The surface our binder covers is a patchwork of strands, short helices and loops, dotted with greasy side chains. It belongs to a GRAM domain-containing protein from Tumebacillus, and the binder is a nanobody. Every structure and binding outcome here is a prediction, with no experimental measurement behind it.

Here is the target: MEDVLTSAGEQTLWSGLANRTQNAFRAVSGTLYLTNRKLSFVVHPFDSNVWGQNWSAELHEIKAVDLHPIDLKDLFGGGLRKRLRVEMVDGSVELFVVNHLERVIALLRQQIC

And here is the starting nanobody: QVQLQESGGGLVQAGGSLRLSCAASGTTVSSYDMGWYRQAPGKEREFVATILRSGSTKYADSVKGRFTISRDNAKNTVYLQMNSLKPEDTAVYYCAVKRFYGGNQLLFQQYWGQGTQVTVSS

The two are predicted to dock like this:
Amino acid sequence: MEDVLTSAGEQTLWSGLANRTQNAFRAVSGTLYLTNRKLSFVVHPFDSNVWGQNWSAELHEIKAVDLHPIDLKDLFGGGLRKRLRVEMVDGSVELFVVNHLERVIALLRQQIC
Amino acid sequence: QVQLQESGGGLVQAGGSLRLSCAASGTTVSSYDMGWYRQAPGKEREFVATILRSGSTKYADSVKGRFTISRDNAKNTVYLQMNSLKPEDTAVYYCAVKRFYGGNQLLFQQYWGQGTQVTVSS
């Protein structure tokens, strides 16, 4: 696919299918995009995903990324798998199920300071 | 369209039993992960039990040994047998399905029933 910049100088570095945890009983399917400026989650247009929300963060708003362990309390929230944990500078946390989790963590750590 | 309809709720004395049913249409209960959640007034919805498409079952610690999830493929129905009920089990009980598309477990939709009230008196 030809690279299409969303704004001047912005390039997609990686993208992949993901589930974003909404709460302990709900996750939504979508695509996670990493650019040189931001990390974005775009909800897949399934019927149940009309209730999910897109999410994004500028890279400078991300404090840390880590592995979040399996959590059986979150079964329908994605907790049957290890998840990408994105900690924001404001203290909020986002959780995503992604394939190749360790590679994704390494790539994100290269992009945040 | 996927629809889930819960039934079997009601008022029961502590120590009693109820069996909840979740009748499904627009999906096949044996093909996907199915589960029960509950929500007490003023609290967040919490996990109760699940039956995975493999047939494996999992339970919240608070209900292990008292509740049993099962399914009847011929009736396209999932059940929650609730024994030794306690006042703390009082809640609206919701059935849910996690419907995967193809072999990719990252592409799914979740569907919920409207709930059935369970009230356990002391």

We number each chain sequentially, without an antibody scheme. At the start, the binder's CDR3 loop lies against the target's strands and reaches its Phe46, while framework and CDR2 residues meet the target's Phe25, Leu75 and Phe76. All substitutions are in the binder.

In the first trial, the Asp33Asn/Phe108Ser/Tyr111Leu change badly hurts predicted binding. Phe108 rests on the target's Asn19 and Ala27, with a backbone hydrogen bond to its Ser29, whereas the other two positions contribute little contact. The variant cannot be placed reliably, so we have no new contacts to read, but serine plausibly leaves that patch uncovered.

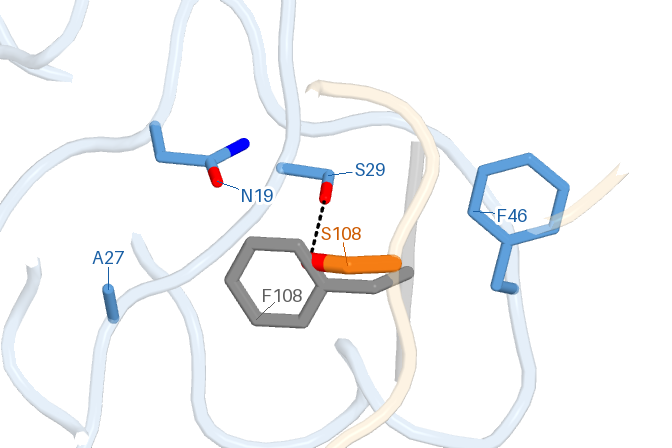
Phe108Ser is shown near target Asn19, Ala27 and Ser29, with the old side chain gray, the new one orange and target residues blue. Only one of the repeated predictions is pictured each time, with dashes for its possible hydrogen bonds; some don't hold up in repeat predictions, and the text doesn't count them.

In silico, the Leu107Gln/Gln110Tyr variant's affinity falls far below that of the starting design. Leu107 sits against target His44 and Phe46, and Gln110 hydrogen-bonds to the backbone of target Phe25, Ala27 and Phe76. No dependable complex emerges. Either making a greasy contact polar or replacing a slender amide with a ring could be responsible.

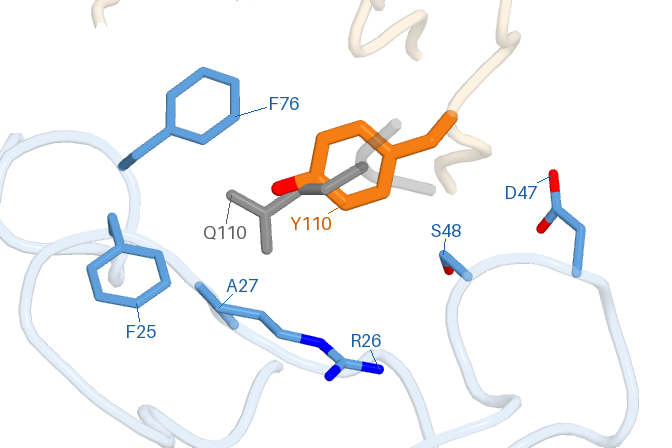
Gln110Tyr appears with target Phe25, Ala27 and Phe76.

Introduced into the starting binder, Gln105Val/Leu106Gly is a major setback for predicted binding. Gln105 only grazes the target, but Leu106 nestles against target Leu17, Val97 and Val98, its backbone bonding to Asn19 and Ser29. Glycine removes that side chain and makes the loop more flexible, which may be why the variant finds no clear position.

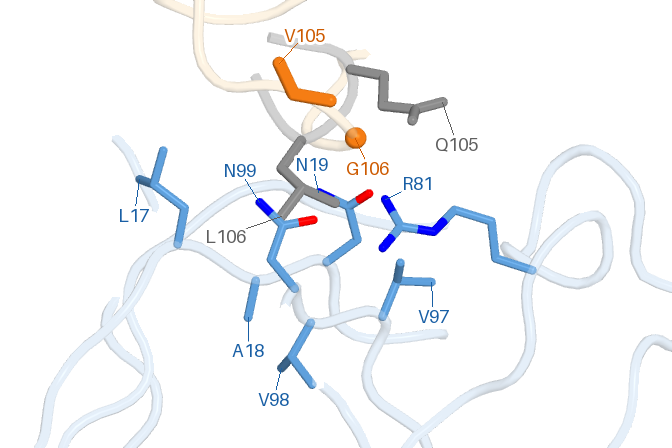
Leu106Gly and Gln105Val, overlaid on the earlier pose, appear with target Leu17, Asn19 and Val97.

For Lys58Thr/Leu106Trp, computed affinity is severely compromised. Lys58 lies along target Leu75 and Leu80, which threonine may be too short to reach, and tryptophan may overfill the space that holds Leu106. With the new arrangement uncertain, both remain guesses.

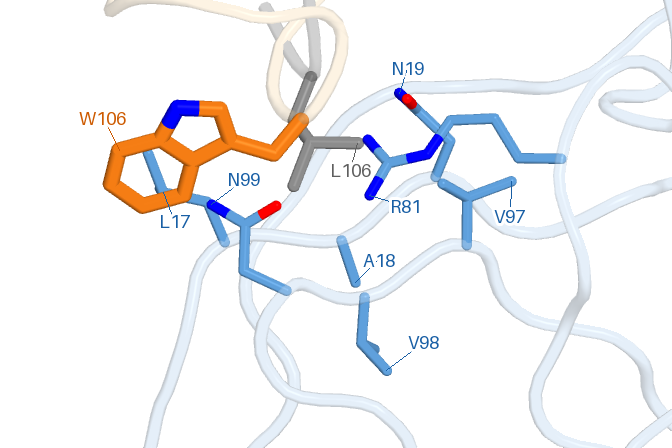
Leu106Trp is drawn beside target Leu17, Val97 and Val98.

With Lys58Met/Lys98Ile/Leu106Trp present, the binder's hold is expected to loosen drastically. Again there is no trustworthy complex. Tryptophan is the shared suspect, although this trial also replaces Lys98, which leans on target Phe76.

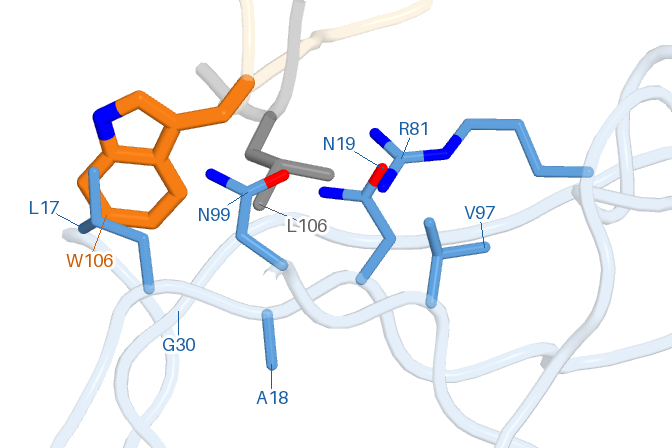
Leu106Trp, superimposed on the earlier pose, appears near target Leu17, Asn19 and Val97.

The Lys98Met/Phe108Tyr change greatly weakens modelled binding, leaving the placement unresolved. The substitutions look mild, but one removes a charge beside target Phe76 and the other adds a hydroxyl near target Asn19 and Ala27. We cannot separate their effects.

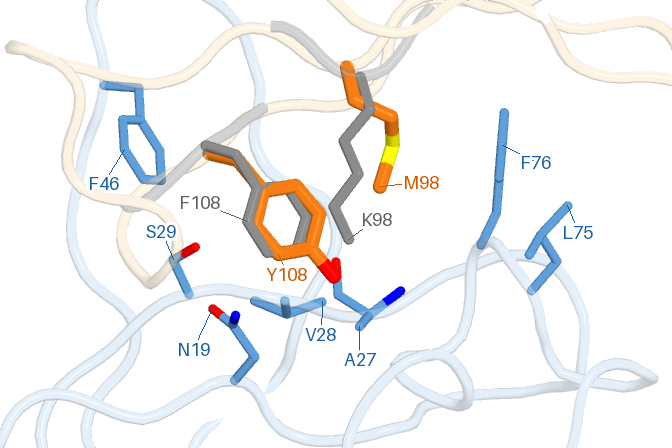
Phe108Tyr and Lys98Met are shown with target Asn19, Ala27 and Phe76.

In silico, the Val29Phe/Ser56Thr/Phe108Met variant's affinity improves on the start, making it the best design so far. Binder positions 29 and 56 have no consistent target contact before or after. Met108 keeps phenylalanine's contacts, including the backbone bond to target Ser29, and adds target Val28. A flexible, greasy chain may follow this strand better than a rigid ring, though the other substitutions could help indirectly.

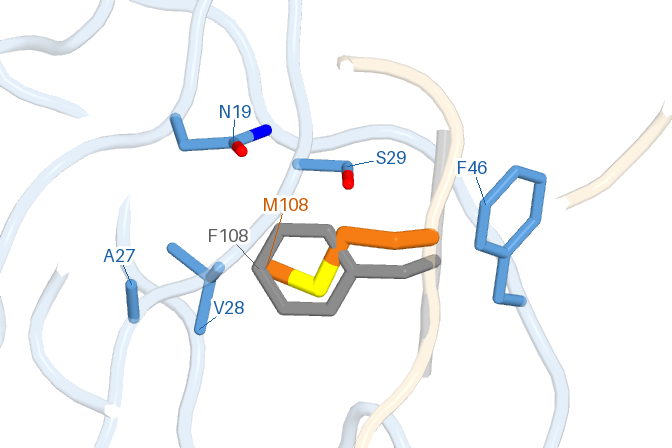
Phe108Met is drawn against target Asn19, Ala27, Val28 and Ser29.

Introduced into this new binder, Asp33Asn/Leu106Met/Leu107Asn is a large loss for predicted binding, with no reliable placement. Asp33 only brushes target Phe76, so suspicion falls on the leucines. Methionine changes the shape offered to target Leu17 and Val97, and asparagine is a poor partner for the ring of target Phe46.

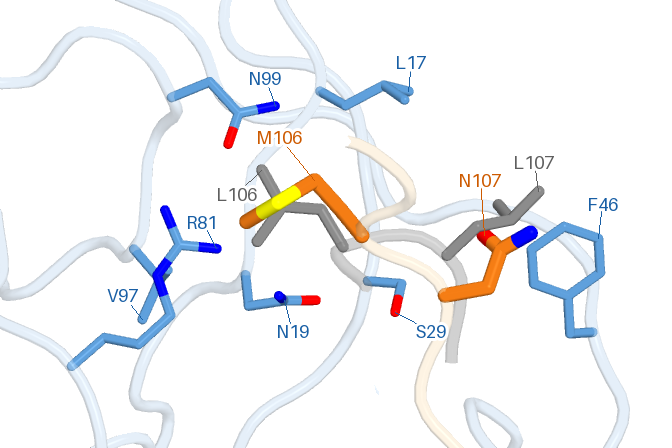
Leu106Met and Leu107Asn appear with target Leu17, Phe46 and Val97.

For Phe29Val/Met108Phe, computed affinity drops below the best design so far. This undoes two earlier substitutions while retaining Thr56, and position 108 loses its contact with target Val28. That is consistent with methionine mattering, but position 29 changes too, so we keep both Phe29 and Met108.

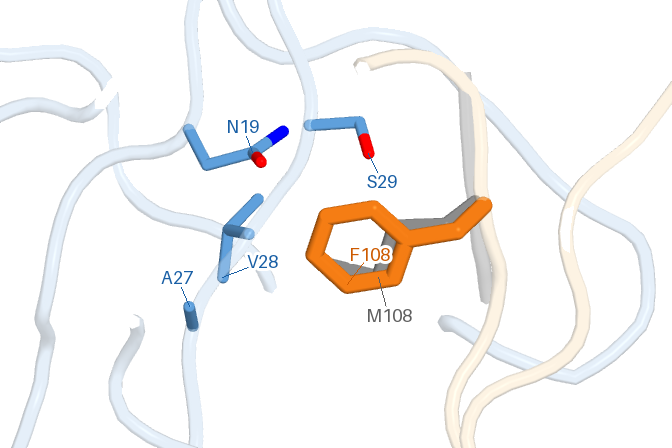
Met108Phe is shown beside target Asn19, Ala27 and Val28.

With Asn104Asp/Gln110Phe/Tyr111Phe in place, the predicted hold loosens sharply, and no convincing complex forms. Asn104 just skims target Leu17, and Tyr111 touches target Ser48. Gln110, however, bonds to the backbone of target Ala27 and Phe76, something a phenylalanine side chain cannot do, so it is the likeliest source of trouble.

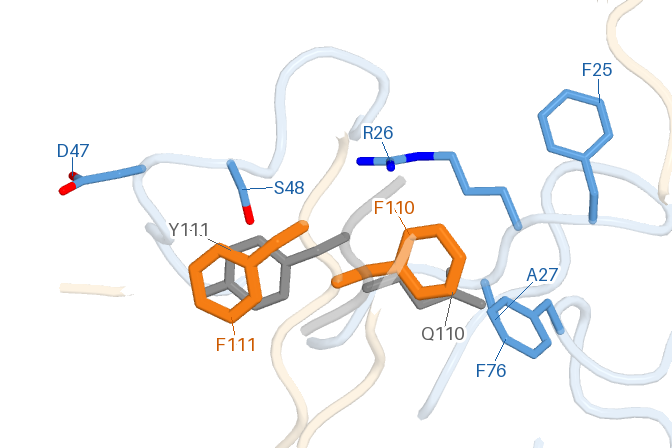
Gln110Phe and Tyr111Phe appear with target Ala27, Ser48 and Phe76.

The Lys58Ile/Lys98Arg change helps predicted binding, and we carry both substitutions forward. Position 58 shifts its contact from target Leu80 to Leu75, offering a purely hydrophobic side chain to a hydrophobic helix residue. Arg98 stays on target Phe76 and keeps the positive charge, which can sit favorably against an aromatic ring. Elsewhere, binder Gln109 gains target Ser48 and binder Gln110 loses target Arg26. Either substitution could account for the gain.

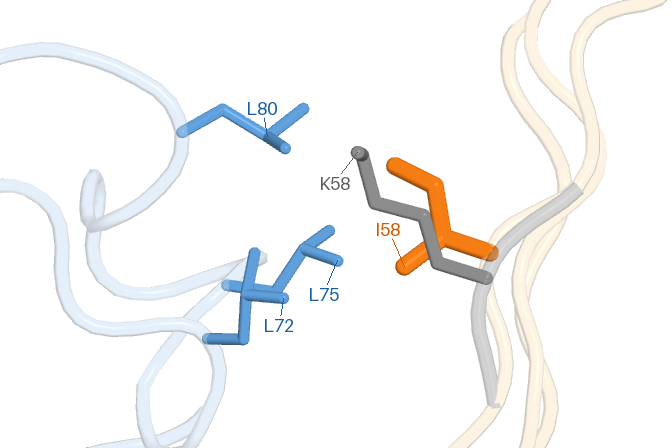
Lys58Ile is drawn among target Leu72, Leu75 and Leu80.

In silico, the Gln105Asp/Tyr111Phe variant's affinity rises again, giving a new best design so far. Asp105, like the glutamine, only grazes target Asn19 and Arg81, though its negative charge may suit that arginine. Phe111 gives up tyrosine's hydrogen bond to target Asp47 and its contact with Ser48. Other contacts shuffle, with binder Leu52 reaching target Leu80 and binder Gln109 bonding to the backbone of target Phe46. None of this clearly explains the improvement.

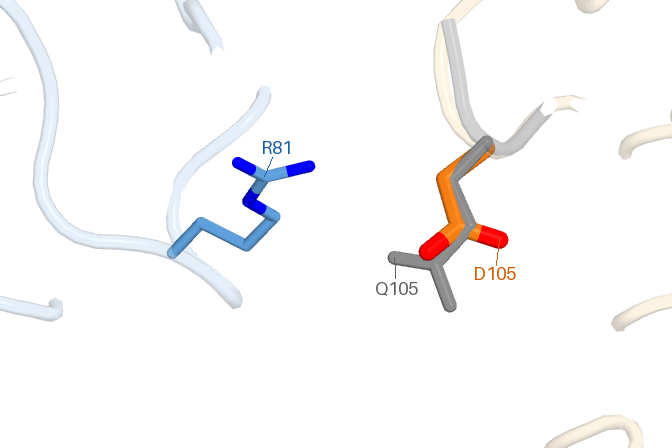
Gln105Asp is shown with target Arg81.

Introduced into this binder, Leu106Ile/Leu107Phe is a setback for predicted binding. Ile106 adds target Ala18 but loses the backbone bond to target Ser29. Phe107 keeps target His44 and reaches Leu17 and Ser29, but leaves Phe46. Binder Asp105 even forms a salt bridge with target Arg81. Apparently these new contacts do not repay what the leucines provide.

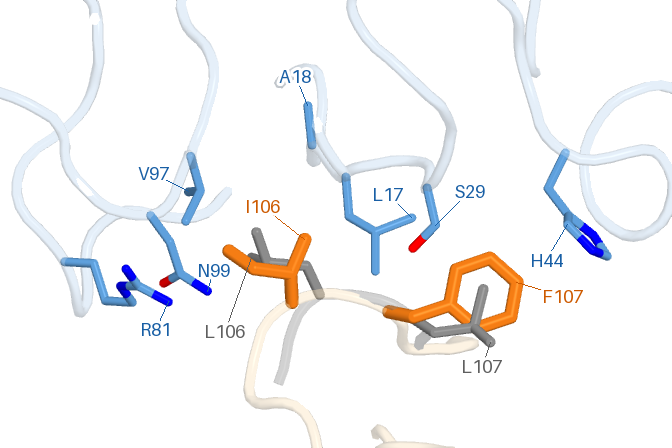
Leu106Ile and Leu107Phe appear with target Leu17, Ala18, Ser29 and His44.

For Met34Thr/Phe111Tyr, computed affinity is essentially unaltered, and we keep the best design so far. Position 34 remains at the fringe of target Phe76. Tyr111 regains target Asp47 and Ser48, while binder Gln109 loses its bond to the backbone of target Phe46. The two may offset each other, suggesting that either ring serves at 111.

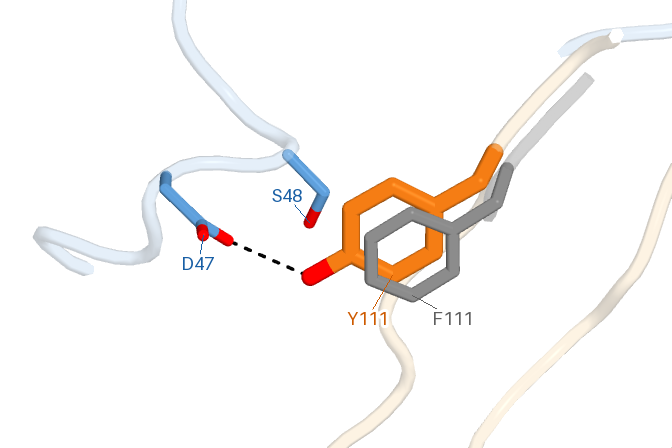
Phe111Tyr is drawn beside target Asp47 and Ser48.

With Asp33Tyr/Tyr101Phe/Leu107Asn present, the modelled hold weakens severely, and the binder's position becomes uncertain. Asp33 by now rests on target Phe76, where tyrosine may be too bulky. Tyr101 and Leu107 both meet target Phe46, and once again a polar residue replaces that leucine.

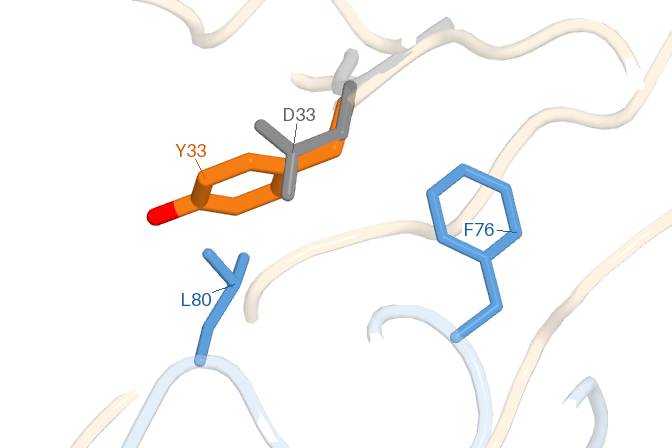
Asp33Tyr, laid over the earlier pose, appears with target Phe76 and Leu80.

The Gly35Asp/Arg98Val/Leu107Arg change does heavy damage to predicted binding and yields no credible complex. It puts a negative charge at the edge of target Phe76, shortens the side chain lying on that ring, and offers a charge to target His44 and Phe46 in place of leucine. Any of these might suffice.

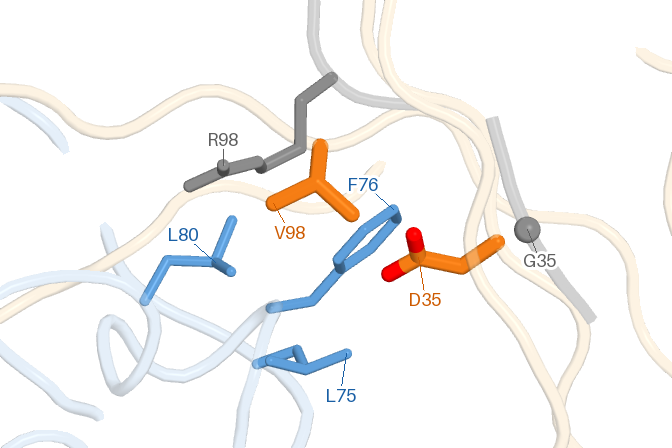
Arg98Val and Gly35Asp, overlaid on the earlier pose, are shown near target Leu75 and Phe76.

In silico, the Arg98Leu/Asp105Leu/Leu106Lys variant's affinity falls far short of the best design so far, without a settled placement. The charges near target Phe76 and Arg81 disappear, and lysine brings a new one to target Leu17, Val97 and Val98, where burying it would probably be costly.

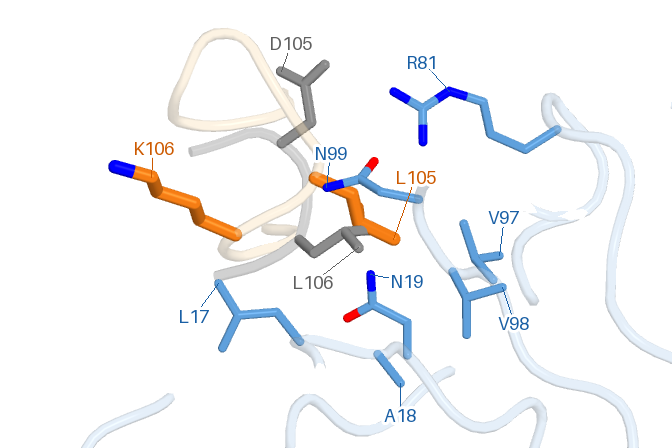
Leu106Lys and Asp105Leu appear with target Leu17, Arg81 and Val97.

Our best design overall therefore comes from the twelfth trial and carries Val29Phe/Ser56Thr/Lys58Ile/Lys98Arg/Gln105Asp/Phe108Met/Tyr111Phe. Its predicted binding is far better than the start's, although its interface is modelled with only moderate confidence.

Here is its sequence: QVQLQESGGGLVQAGGSLRLSCAASGTTFSSYDMGWYRQAPGKEREFVATILRSGTTIYADSVKGRFTISRDNAKNTVYLQMNSLKPEDTAVYYCAVRRFYGGNDLLMQQFWGQGTQVTVSS

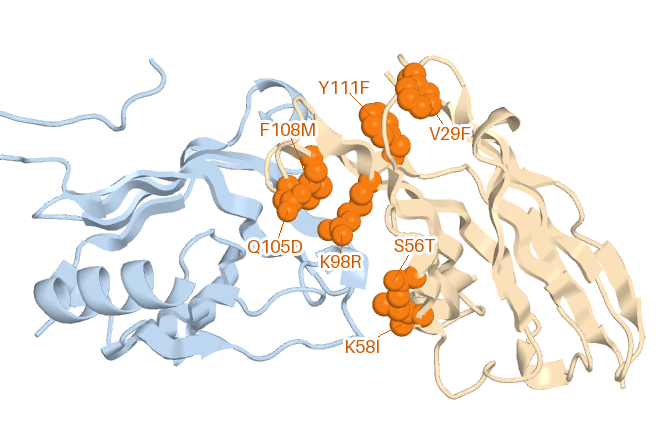
The final complex shows the target in pale blue, the binder in pale orange and the side chains that differ from the start as orange spheres.

So what does this target want? Substitutions always came in groups, so each preference is an inference. The predictions favor a hydrophobic CDR3 core: Leu106 against target Leu17, Val97 and Val98, Leu107 against target His44 and Phe46, and methionine, ahead of phenylalanine, at 108. The backbone bonds from this stretch to target Asn19 and Ser29 appear worth preserving, as do those from Gln110's side chain to the target backbone.

Around target Leu75 and Phe76, the predictions favor isoleucine at binder position 58 and a long, positive side chain at 98. The binder's Tyr37, Phe47 and Trp112, never varied here, cover target Phe25, Leu75 and Phe76, and aspartate suits binder position 105 near target Arg81. The models argue against replacing either leucine, especially with something polar or charged, and against serine or tyrosine at 108, a ring at 110, or an uncharged residue at 98.